User: What surface does the binder cover on this target, a sigma factor from Lachnospiraceae, or possibly one domain of it?

Target: MTKEQLGSLILDSERQLYSTAKTILFSDYDCADAIQETIVKAFSNVGTLKNDNYARTWLIRILINECYSLVRKSSKFIPLENLADRQEPESEKQRITVNCIQP

Starting binder: MTKEEFVEALRSMSSEMIASILRDFYKVVKKIVRNKSLSLDEKYELVDEAIEEIFEKYGINDPKNKTAIRAALRRKAMQYGL

The predicted pose of the binder on its target:
Amino acid sequence: MTKEQLGSLILDSERQLYSTAKTILFSDYDCADAIQETIVKAFSNVGTLKNDNYARTWLIRILINECYSLVRKSSKFIPLENLADRQEPESEKQRITVNCIQP
Amino acid sequence: MTKEEFVEALRSMSSEMIASILRDFYKVVKKIVRNKSLSLDEKYELVDEAIEEIFEKYGINDPKNKTAIRAALRRKAMQYGL
């Protein structure tokens, strides 16, 4: 994959990158940090992708790894009670909030 | 900015240069966006100043490339909360 193709993919994926980060991270600031680091790492490693058919999956995998790195640094207590509770704390907004931040 | 204009500007830069520009820009725009003492107009002006500093630092002089890169960086600033 060329850097030009990667740039086009990033533009086409911006909404998906943000919505994916919001499912994992609590704050918009953390989402921006994760997306920024994802884009930087993608350009640094653009030459390593062998099959362009997997480019979007590859980009999303980088993002998910960055998001979980931030989750590990900010909280080690994602309560198992919340995961076992079928009700989830509420809407998608509240789920995103619970996912990312523990006081 | 069209997708084609963005892609053309990327052609003029190495992947390392693109990554470095994005790091430098984010460090500055992060502080601008998160500064509660600034009005929205002041934030836009500071973002544009940061973009001009990037053009100087990285030797970006071609007007077509400057137009495309400026549009892309402004778009990134909006995504960071501007």

Expert: It covers a helical surface running from target Lys3 to Glu14 and from Tyr29 to Phe43, with hydrophobic patches and several acidic side chains. All structures and effects here are computed predictions, and none has been confirmed by experiment. Each variant is compared with the parent sequence, the best design up to that point.

User: Binder Lys30, in helix 2, forms a salt bridge with target Asp33. What does Lys30Ser do?

Expert: Predicted affinity decreases sharply, and the model cannot place the binder with confidence. Serine is short and neutral, so losing the charge pair is the likely cause.

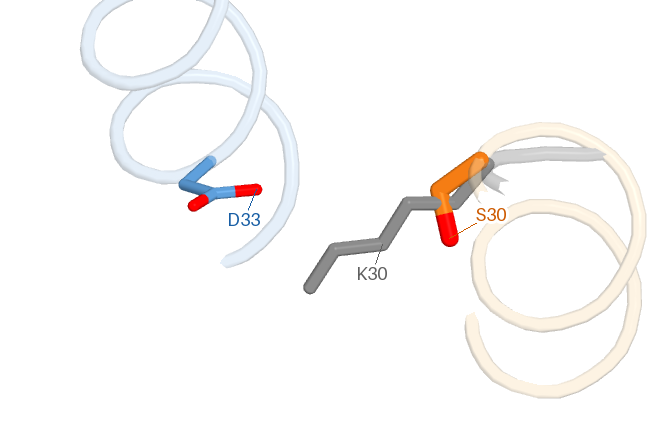
Lys30Ser overlaid on the parent pose by target Asp33, with the old side chain gray, the new one orange and target residues blue. Dashes in these pictures mark polar contacts in a single prediction; the text goes by what most predictions agree on, which may be fewer bonds.

User: Arg23, in the same helix, only grazes target Gln36, Val40 and Ser44. What about Arg23Asn?

Expert: Predicted affinity is much lower, with no reliable pose. Such light contacts explain little, though asparagine gives up a positive charge near an acidic surface and is a poorer helix former.

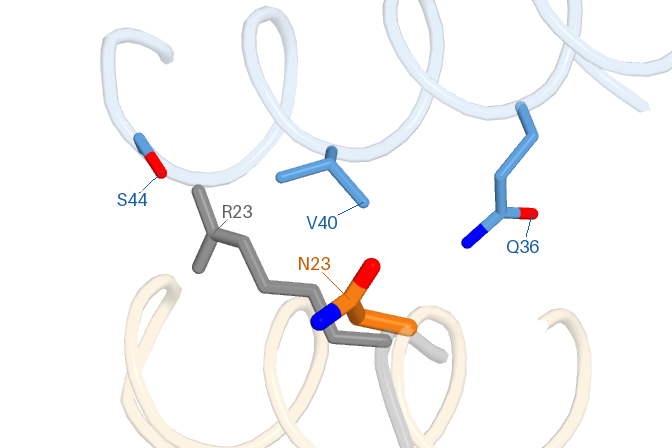
Arg23Asn overlaid on the parent pose, with target Gln36, Val40 and Ser44.

User: And Lys30Tyr, which puts a ring in place of the lysine paired with target Asp33?

Expert: There is a large decrease in predicted affinity, and the binding mode becomes uncertain. Neither a small nor a large neutral residue replaces lysine, which suggests that the charge matters.

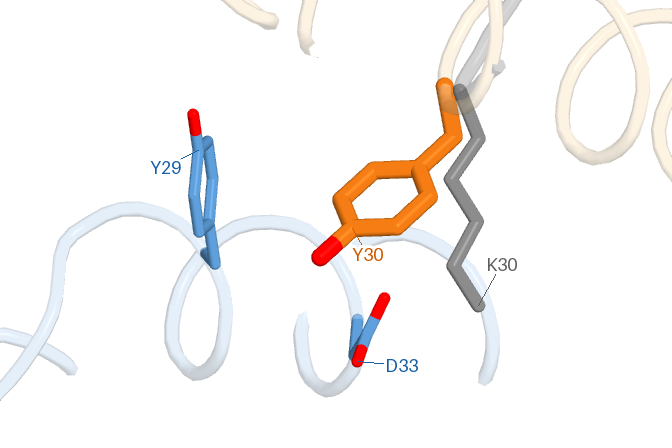
Lys30Tyr overlaid on the parent pose, with target Tyr29 and Asp33.

User: In helix 4, Tyr80 lies against target Ala32 and Gln36 and hydrogen-bonds to the latter. How does Tyr80Phe fare?

Expert: Predicted affinity increases, and this becomes the parent sequence. The phenylalanine rests on target Tyr29, Ala32 and Asp33, perhaps settling more easily without a hydroxyl to satisfy. Elsewhere, binder Arg23 gains a salt bridge to target Glu37, while binder Arg34 loses one to Asp33.

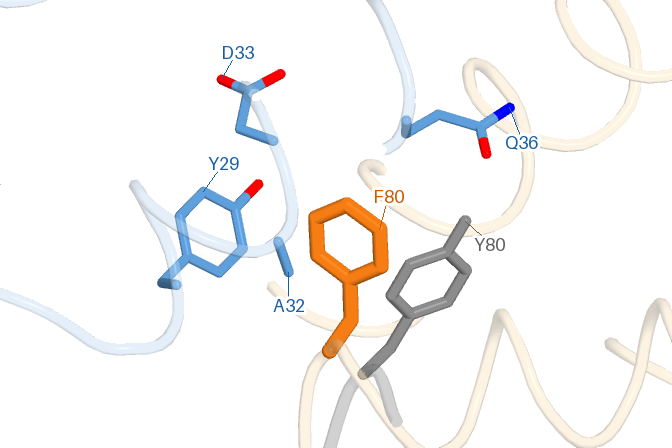
Tyr80Phe with target Tyr29, Ala32, Asp33 and Gln36.

User: Ala19, in helix 2, brushes target Val40, Phe43 and Ser44. What happens with Ala19Met?

Expert: The variant has far lower predicted affinity and no dependable placement. The helices may approach too closely here to admit a long side chain.

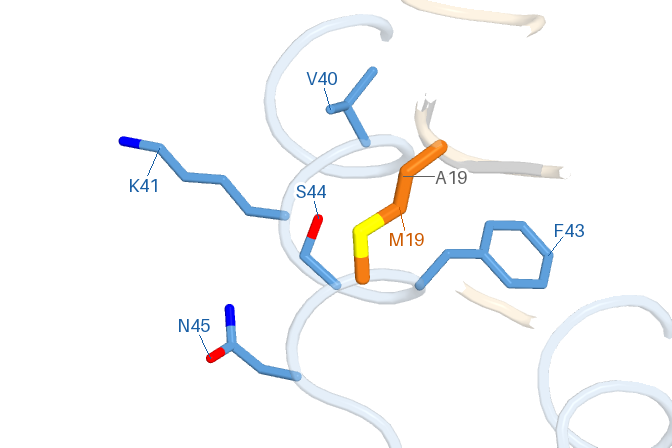
Ala19Met overlaid on the parent pose, with target Val40, Lys41, Phe43, Ser44 and Asn45.

User: Further along that helix, Tyr26 leans on target Gln36. What about Tyr26Gln?

Expert: Predicted affinity decreases greatly, leaving the pose unresolved. Glutamine presumably gives up the ring's packing without adding a strong interaction in return.

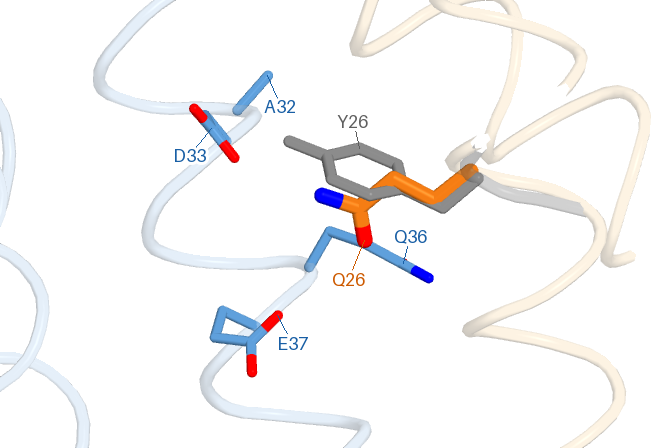
Tyr26Gln overlaid on the parent pose, with target Ala32, Asp33, Gln36 and Glu37.

User: Met13, in a loop, makes a backbone hydrogen bond with target Lys3. What is the effect of Met13Gln?

Expert: Predicted affinity is much lower, and no clear complex emerges. Glutamine could make the same backbone bond, so that contact does not explain the result.

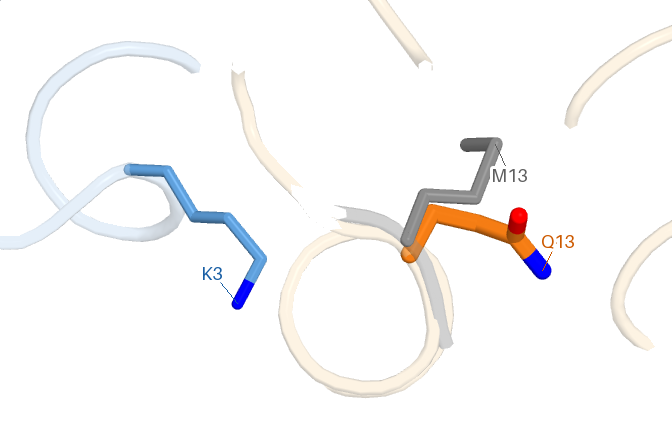
Met13Gln overlaid on the parent pose, with target Lys3.

User: Leu10, in helix 1, lightly touches target Lys3, Gly7 and Phe43. How does Leu10Trp compare?

Expert: It brings a steep decrease in predicted affinity, with no trustworthy pose. The indole ring is probably too bulky for the space between these residues.

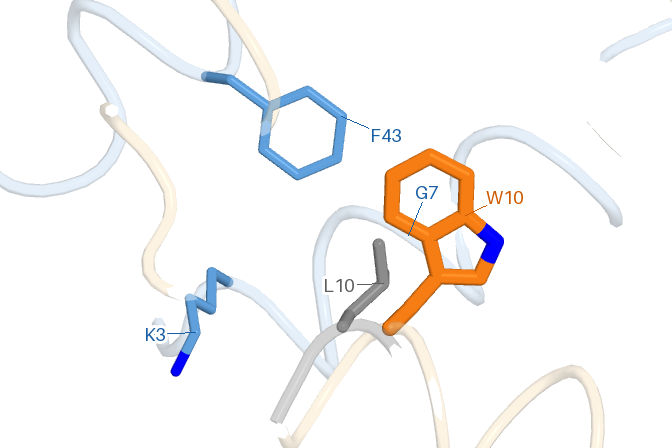
Leu10Trp overlaid on the parent pose, with target Lys3, Gly7 and Phe43.

User: Gln79, in helix 4, now makes only glancing contact with target Glu14 and Ala32. What does Gln79Met do?

Expert: Predicted affinity is higher, so the substitution is carried forward. Methionine packs against target Ile35, and binder Lys30 gains contact with target Tyr29. A flexible nonpolar chain likely suits the isoleucine better than an amide does.

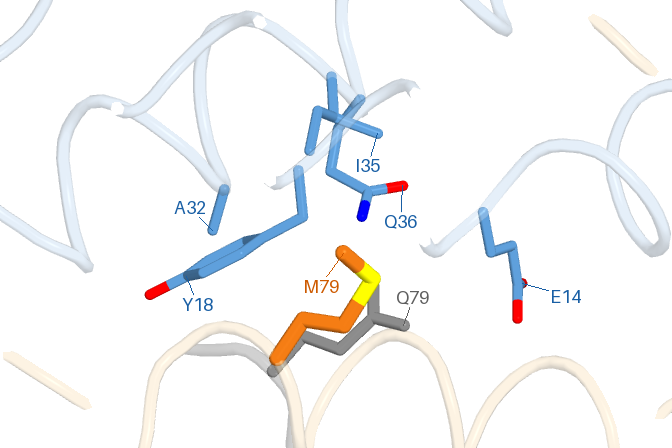
Gln79Met with target Glu14, Tyr18, Ala32, Ile35 and Gln36.

User: One turn away, Arg75 forms a salt bridge with target Glu14. And Arg75Ile?

Expert: Predicted affinity decreases substantially. Isoleucine keeps no consistent contact with the target, apparently lacking both the reach and the charge to engage the glutamate.

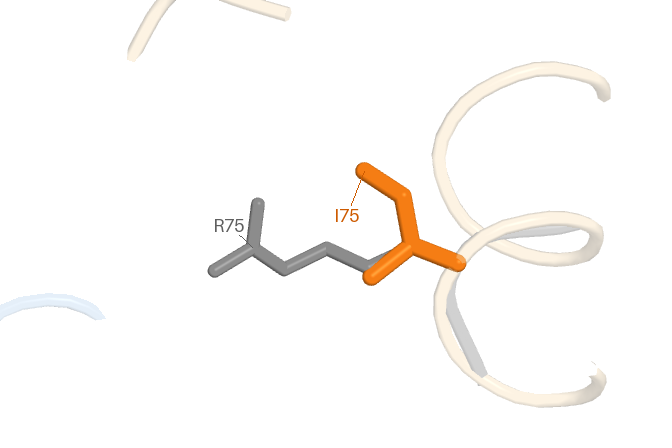
Arg75Ile with the old binder overlaid on the new pose, where no target residue is near enough to draw.

User: Tyr26 currently hydrogen-bonds to target Gln36 and packs against it and Val40. What comes of Tyr26Lys?

Expert: Predicted affinity increases, giving a new parent sequence. Lysine still lies along target Gln36 and forms salt bridges with both Asp33 and Glu37, while binder Lys30 adds packing against Asp33. These charge pairs plausibly repay the loss of the ring, as neutral glutamine could not.

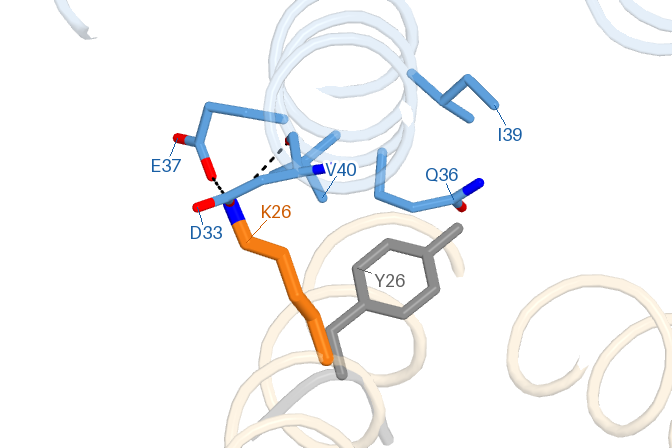
Tyr26Lys with target Asp33, Gln36, Glu37, Ile39 and Val40.

User: Arg11, in helix 1, rests against target Glu4. What about Arg11Lys?

Expert: Predicted affinity is essentially unchanged, and the parent sequence stays. Lysine makes the same contact, so either long, positive side chain seems to serve.

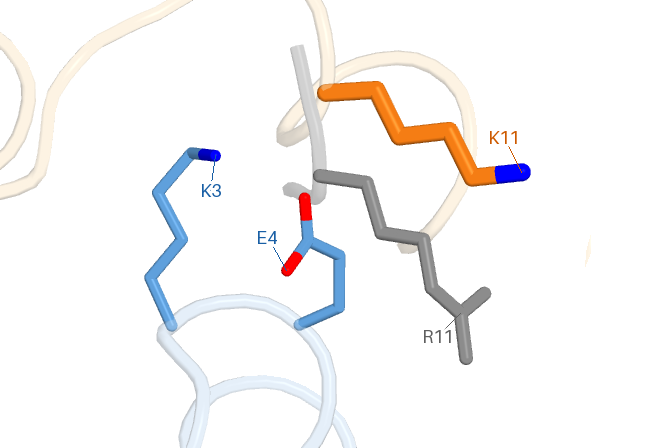
Arg11Lys with target Lys3 and Glu4.

User: Consider Lys66Val, Met78Arg and Phe80Tyr together, all in helix 4. Lys66 and Met78 have no stable target contacts, while Phe80 touches target Tyr29, Ala32, Asp33 and Gln36.

Expert: Predicted affinity is far lower. The binder shifts, Tyr80 reaches only target Ala32 and Gln36, and Val66 and Arg78 make no lasting contact. This agrees with the earlier preference for phenylalanine, but the other two substitutions could also contribute.

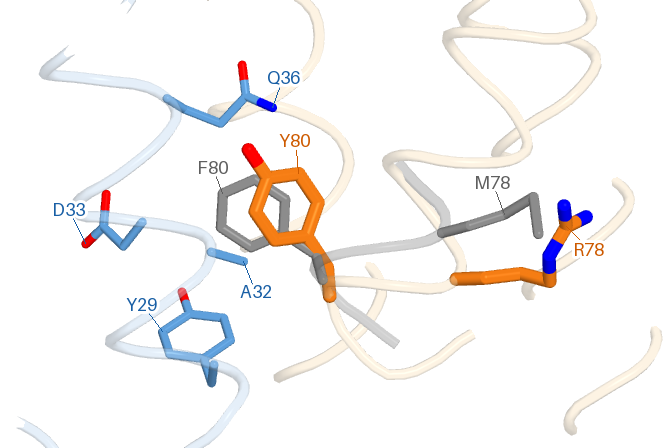
Phe80Tyr and Met78Arg with target Tyr29, Ala32, Asp33 and Gln36.

User: Met79 sits on target Ile35. How does Met79Asn turn out?

Expert: The decrease in predicted affinity is large. The binder adopts a different pose, with asparagine touching and hydrogen-bonding to target Lys73. As with glutamine, a polar amide seems a poor partner for Ile35.

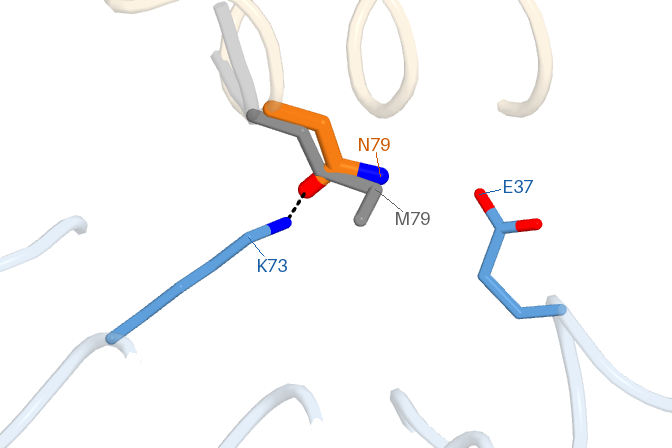
Met79Asn with the old binder overlaid on the new pose, near target Glu37 and Lys73.

User: What about Arg11Asn, Ile18Met and Val33Trp combined? Arg11 contacts target Glu4; in helix 2, Ile18 contacts target Lys3 and Phe43, and Val33 target Tyr29.

Expert: Predicted affinity decreases markedly, and the model finds no convincing arrangement. Lost charge at position 11, altered shape at 18 or added bulk at 33 could each be responsible.

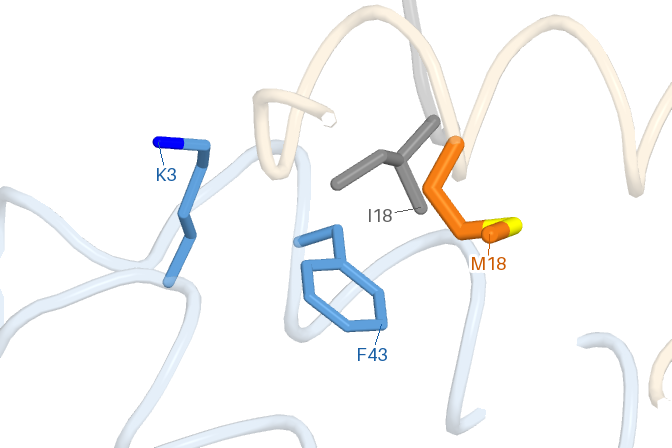
Ile18Met overlaid on the parent pose, with target Lys3 and Phe43.

User: And Phe6Tyr, Leu10Phe and Lys30Glu? Phe6, in helix 1, covers target Gly7 and Leu11. Leu10 skims target Lys3, Glu4, Gly7 and Phe43, and Lys30 touches target Tyr29 and pairs with Asp33.

Expert: Together they give much lower predicted affinity and no settled pose. Glutamate would be expected to repel target Asp33, and the larger side chains may crowd helix 1, but these effects cannot be separated.

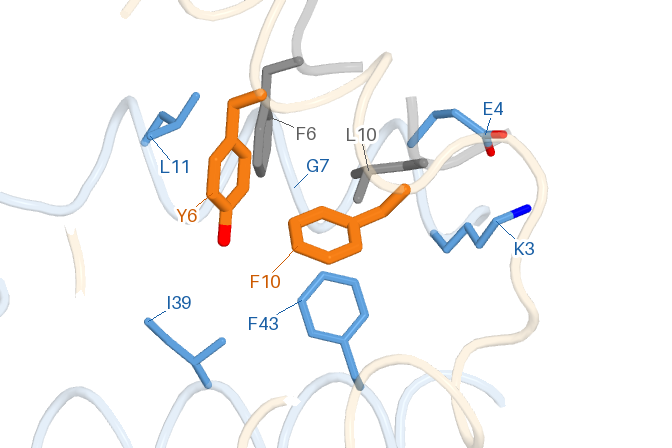
Phe6Tyr and Leu10Phe with target Lys3, Glu4, Gly7, Leu11, Ile39 and Phe43.

User: How do Arg11Lys, Ala72Tyr and Lys76Leu fare together? Arg11 meets target Glu4. In helix 4, Ala72 has no regular partner, and Lys76 packs against and hydrogen-bonds to target Gln36.

Expert: Predicted affinity is higher, and all three enter the parent sequence. Tyr72 reaches target Leu11, Leu76 keeps the Gln36 packing with a backbone hydrogen bond, and Lys11 stays on Glu4. Binder Val7, Leu10 and Met79 gain packing on target Ser8, Phe43 and Ala32 respectively, though binder Lys3 loses its hydrogen bond to Ser8. Arg11Lys made little difference alone, so the gain probably comes from added hydrophobic packing through position 72, 76 or both.

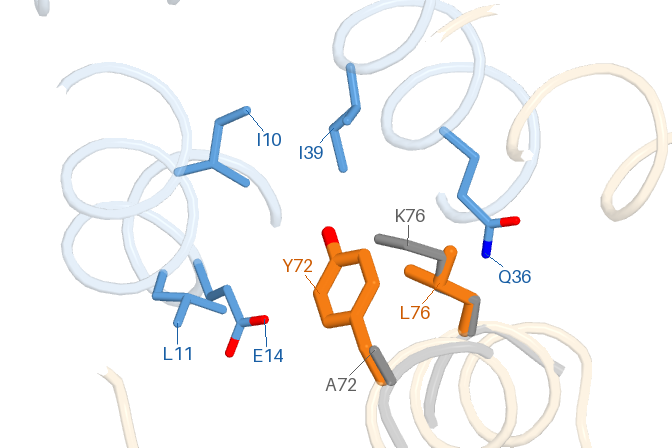
Lys76Leu and Ala72Tyr with target Ile10, Leu11, Glu14, Gln36 and Ile39.

User: What about Val7Met, Lys26Leu and Arg34Gln? Val7, in helix 1, touches target Glu4 and Ser8. Lys26 bridges target Asp33 and Glu37 and lies along Gln36, while Arg34, in helix 2, packs against and hydrogen-bonds to target Tyr29.

Expert: Predicted affinity decreases steeply. The pose shifts: Leu26 touches target Gln36 and Ile39, Met7 retains only Glu4, and Gln34 keeps its Tyr29 contacts. Binder Leu10 and Tyr72 gain hydrogen bonds, but binder Lys3 loses target Ser8, Leu11 and Asp12. The missing salt bridges are a plausible cause, although no single substitution is isolated.

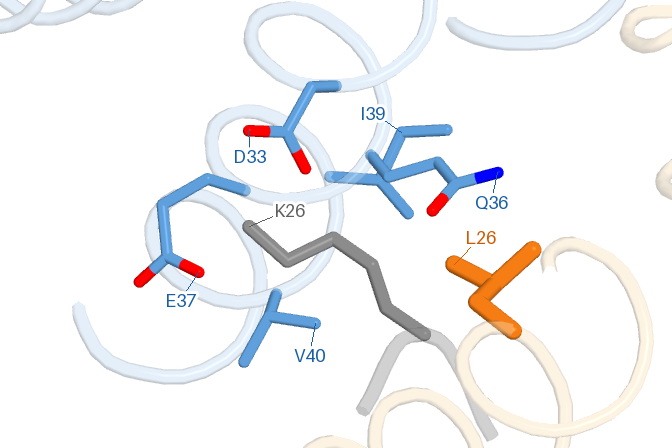
Lys26Leu with target Asp33, Gln36, Glu37, Ile39 and Val40.

User: Met13 still has its backbone hydrogen bond with target Lys3. What does Met13Pro do?

Expert: Predicted affinity is far lower, and the binder's position is uncertain. Proline constrains the backbone, but glutamine also fares poorly, so the methionine side chain may itself support the loop.

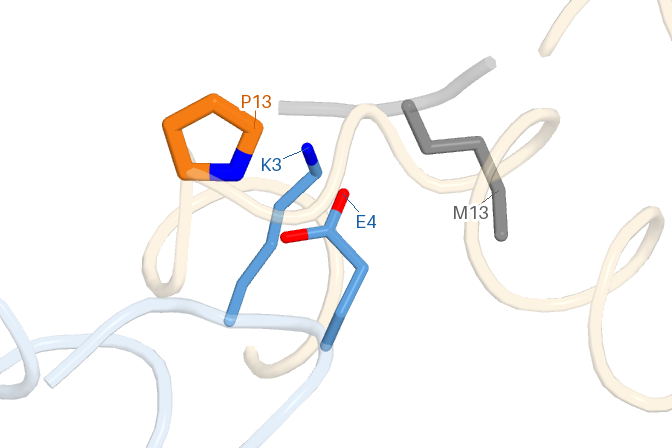
Met13Pro overlaid on the parent pose, with target Lys3 and Glu4.

User: Which design comes out best overall?

Expert: The one carrying Arg11Lys, Tyr26Lys, Ala72Tyr, Lys76Leu, Gln79Met and Tyr80Phe. Its predicted affinity is much higher than the starting binder's, and its interface is modelled with confidence.

Final binder: MTKEEFVEALKSMSSEMIASILRDFKKVVKKIVRNKSLSLDEKYELVDEAIEEIFEKYGINDPKNKTAIRAYLRRLAMMFGL

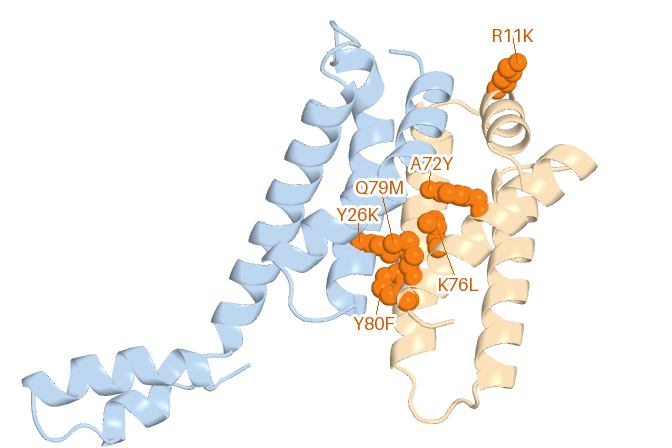
The final complex, with the target pale blue, the binder pale orange and side chains that differ from the start as orange spheres.

User: So what does this target want from a binder?

Expert: The predictions favor long, positive side chains facing its acidic residues: binder Lys26 and Lys30 at target Asp33, Lys26 also at Glu37, and Arg75 at Glu14. Binder Lys3 pairs with target Asp12, though it is never varied, and position 11 takes lysine or arginine.

They also favor hydrophobic packing from helix 4, with Met79 on target Ala32 and Ile35 and Phe80 by Tyr29 and Ala32. Binder Tyr72 on target Leu11 and Leu76 on Gln36 are supported only in combination. Around target Phe43, binder Leu10, Ile18, Ala19 and Leu22 complete the interface, and Met13 and Arg23 are worth keeping.

The predictions argue against removing the charge at binder position 30 or 75, glutamine at 26, polar amides at 79, and extra bulk at 10 or 19.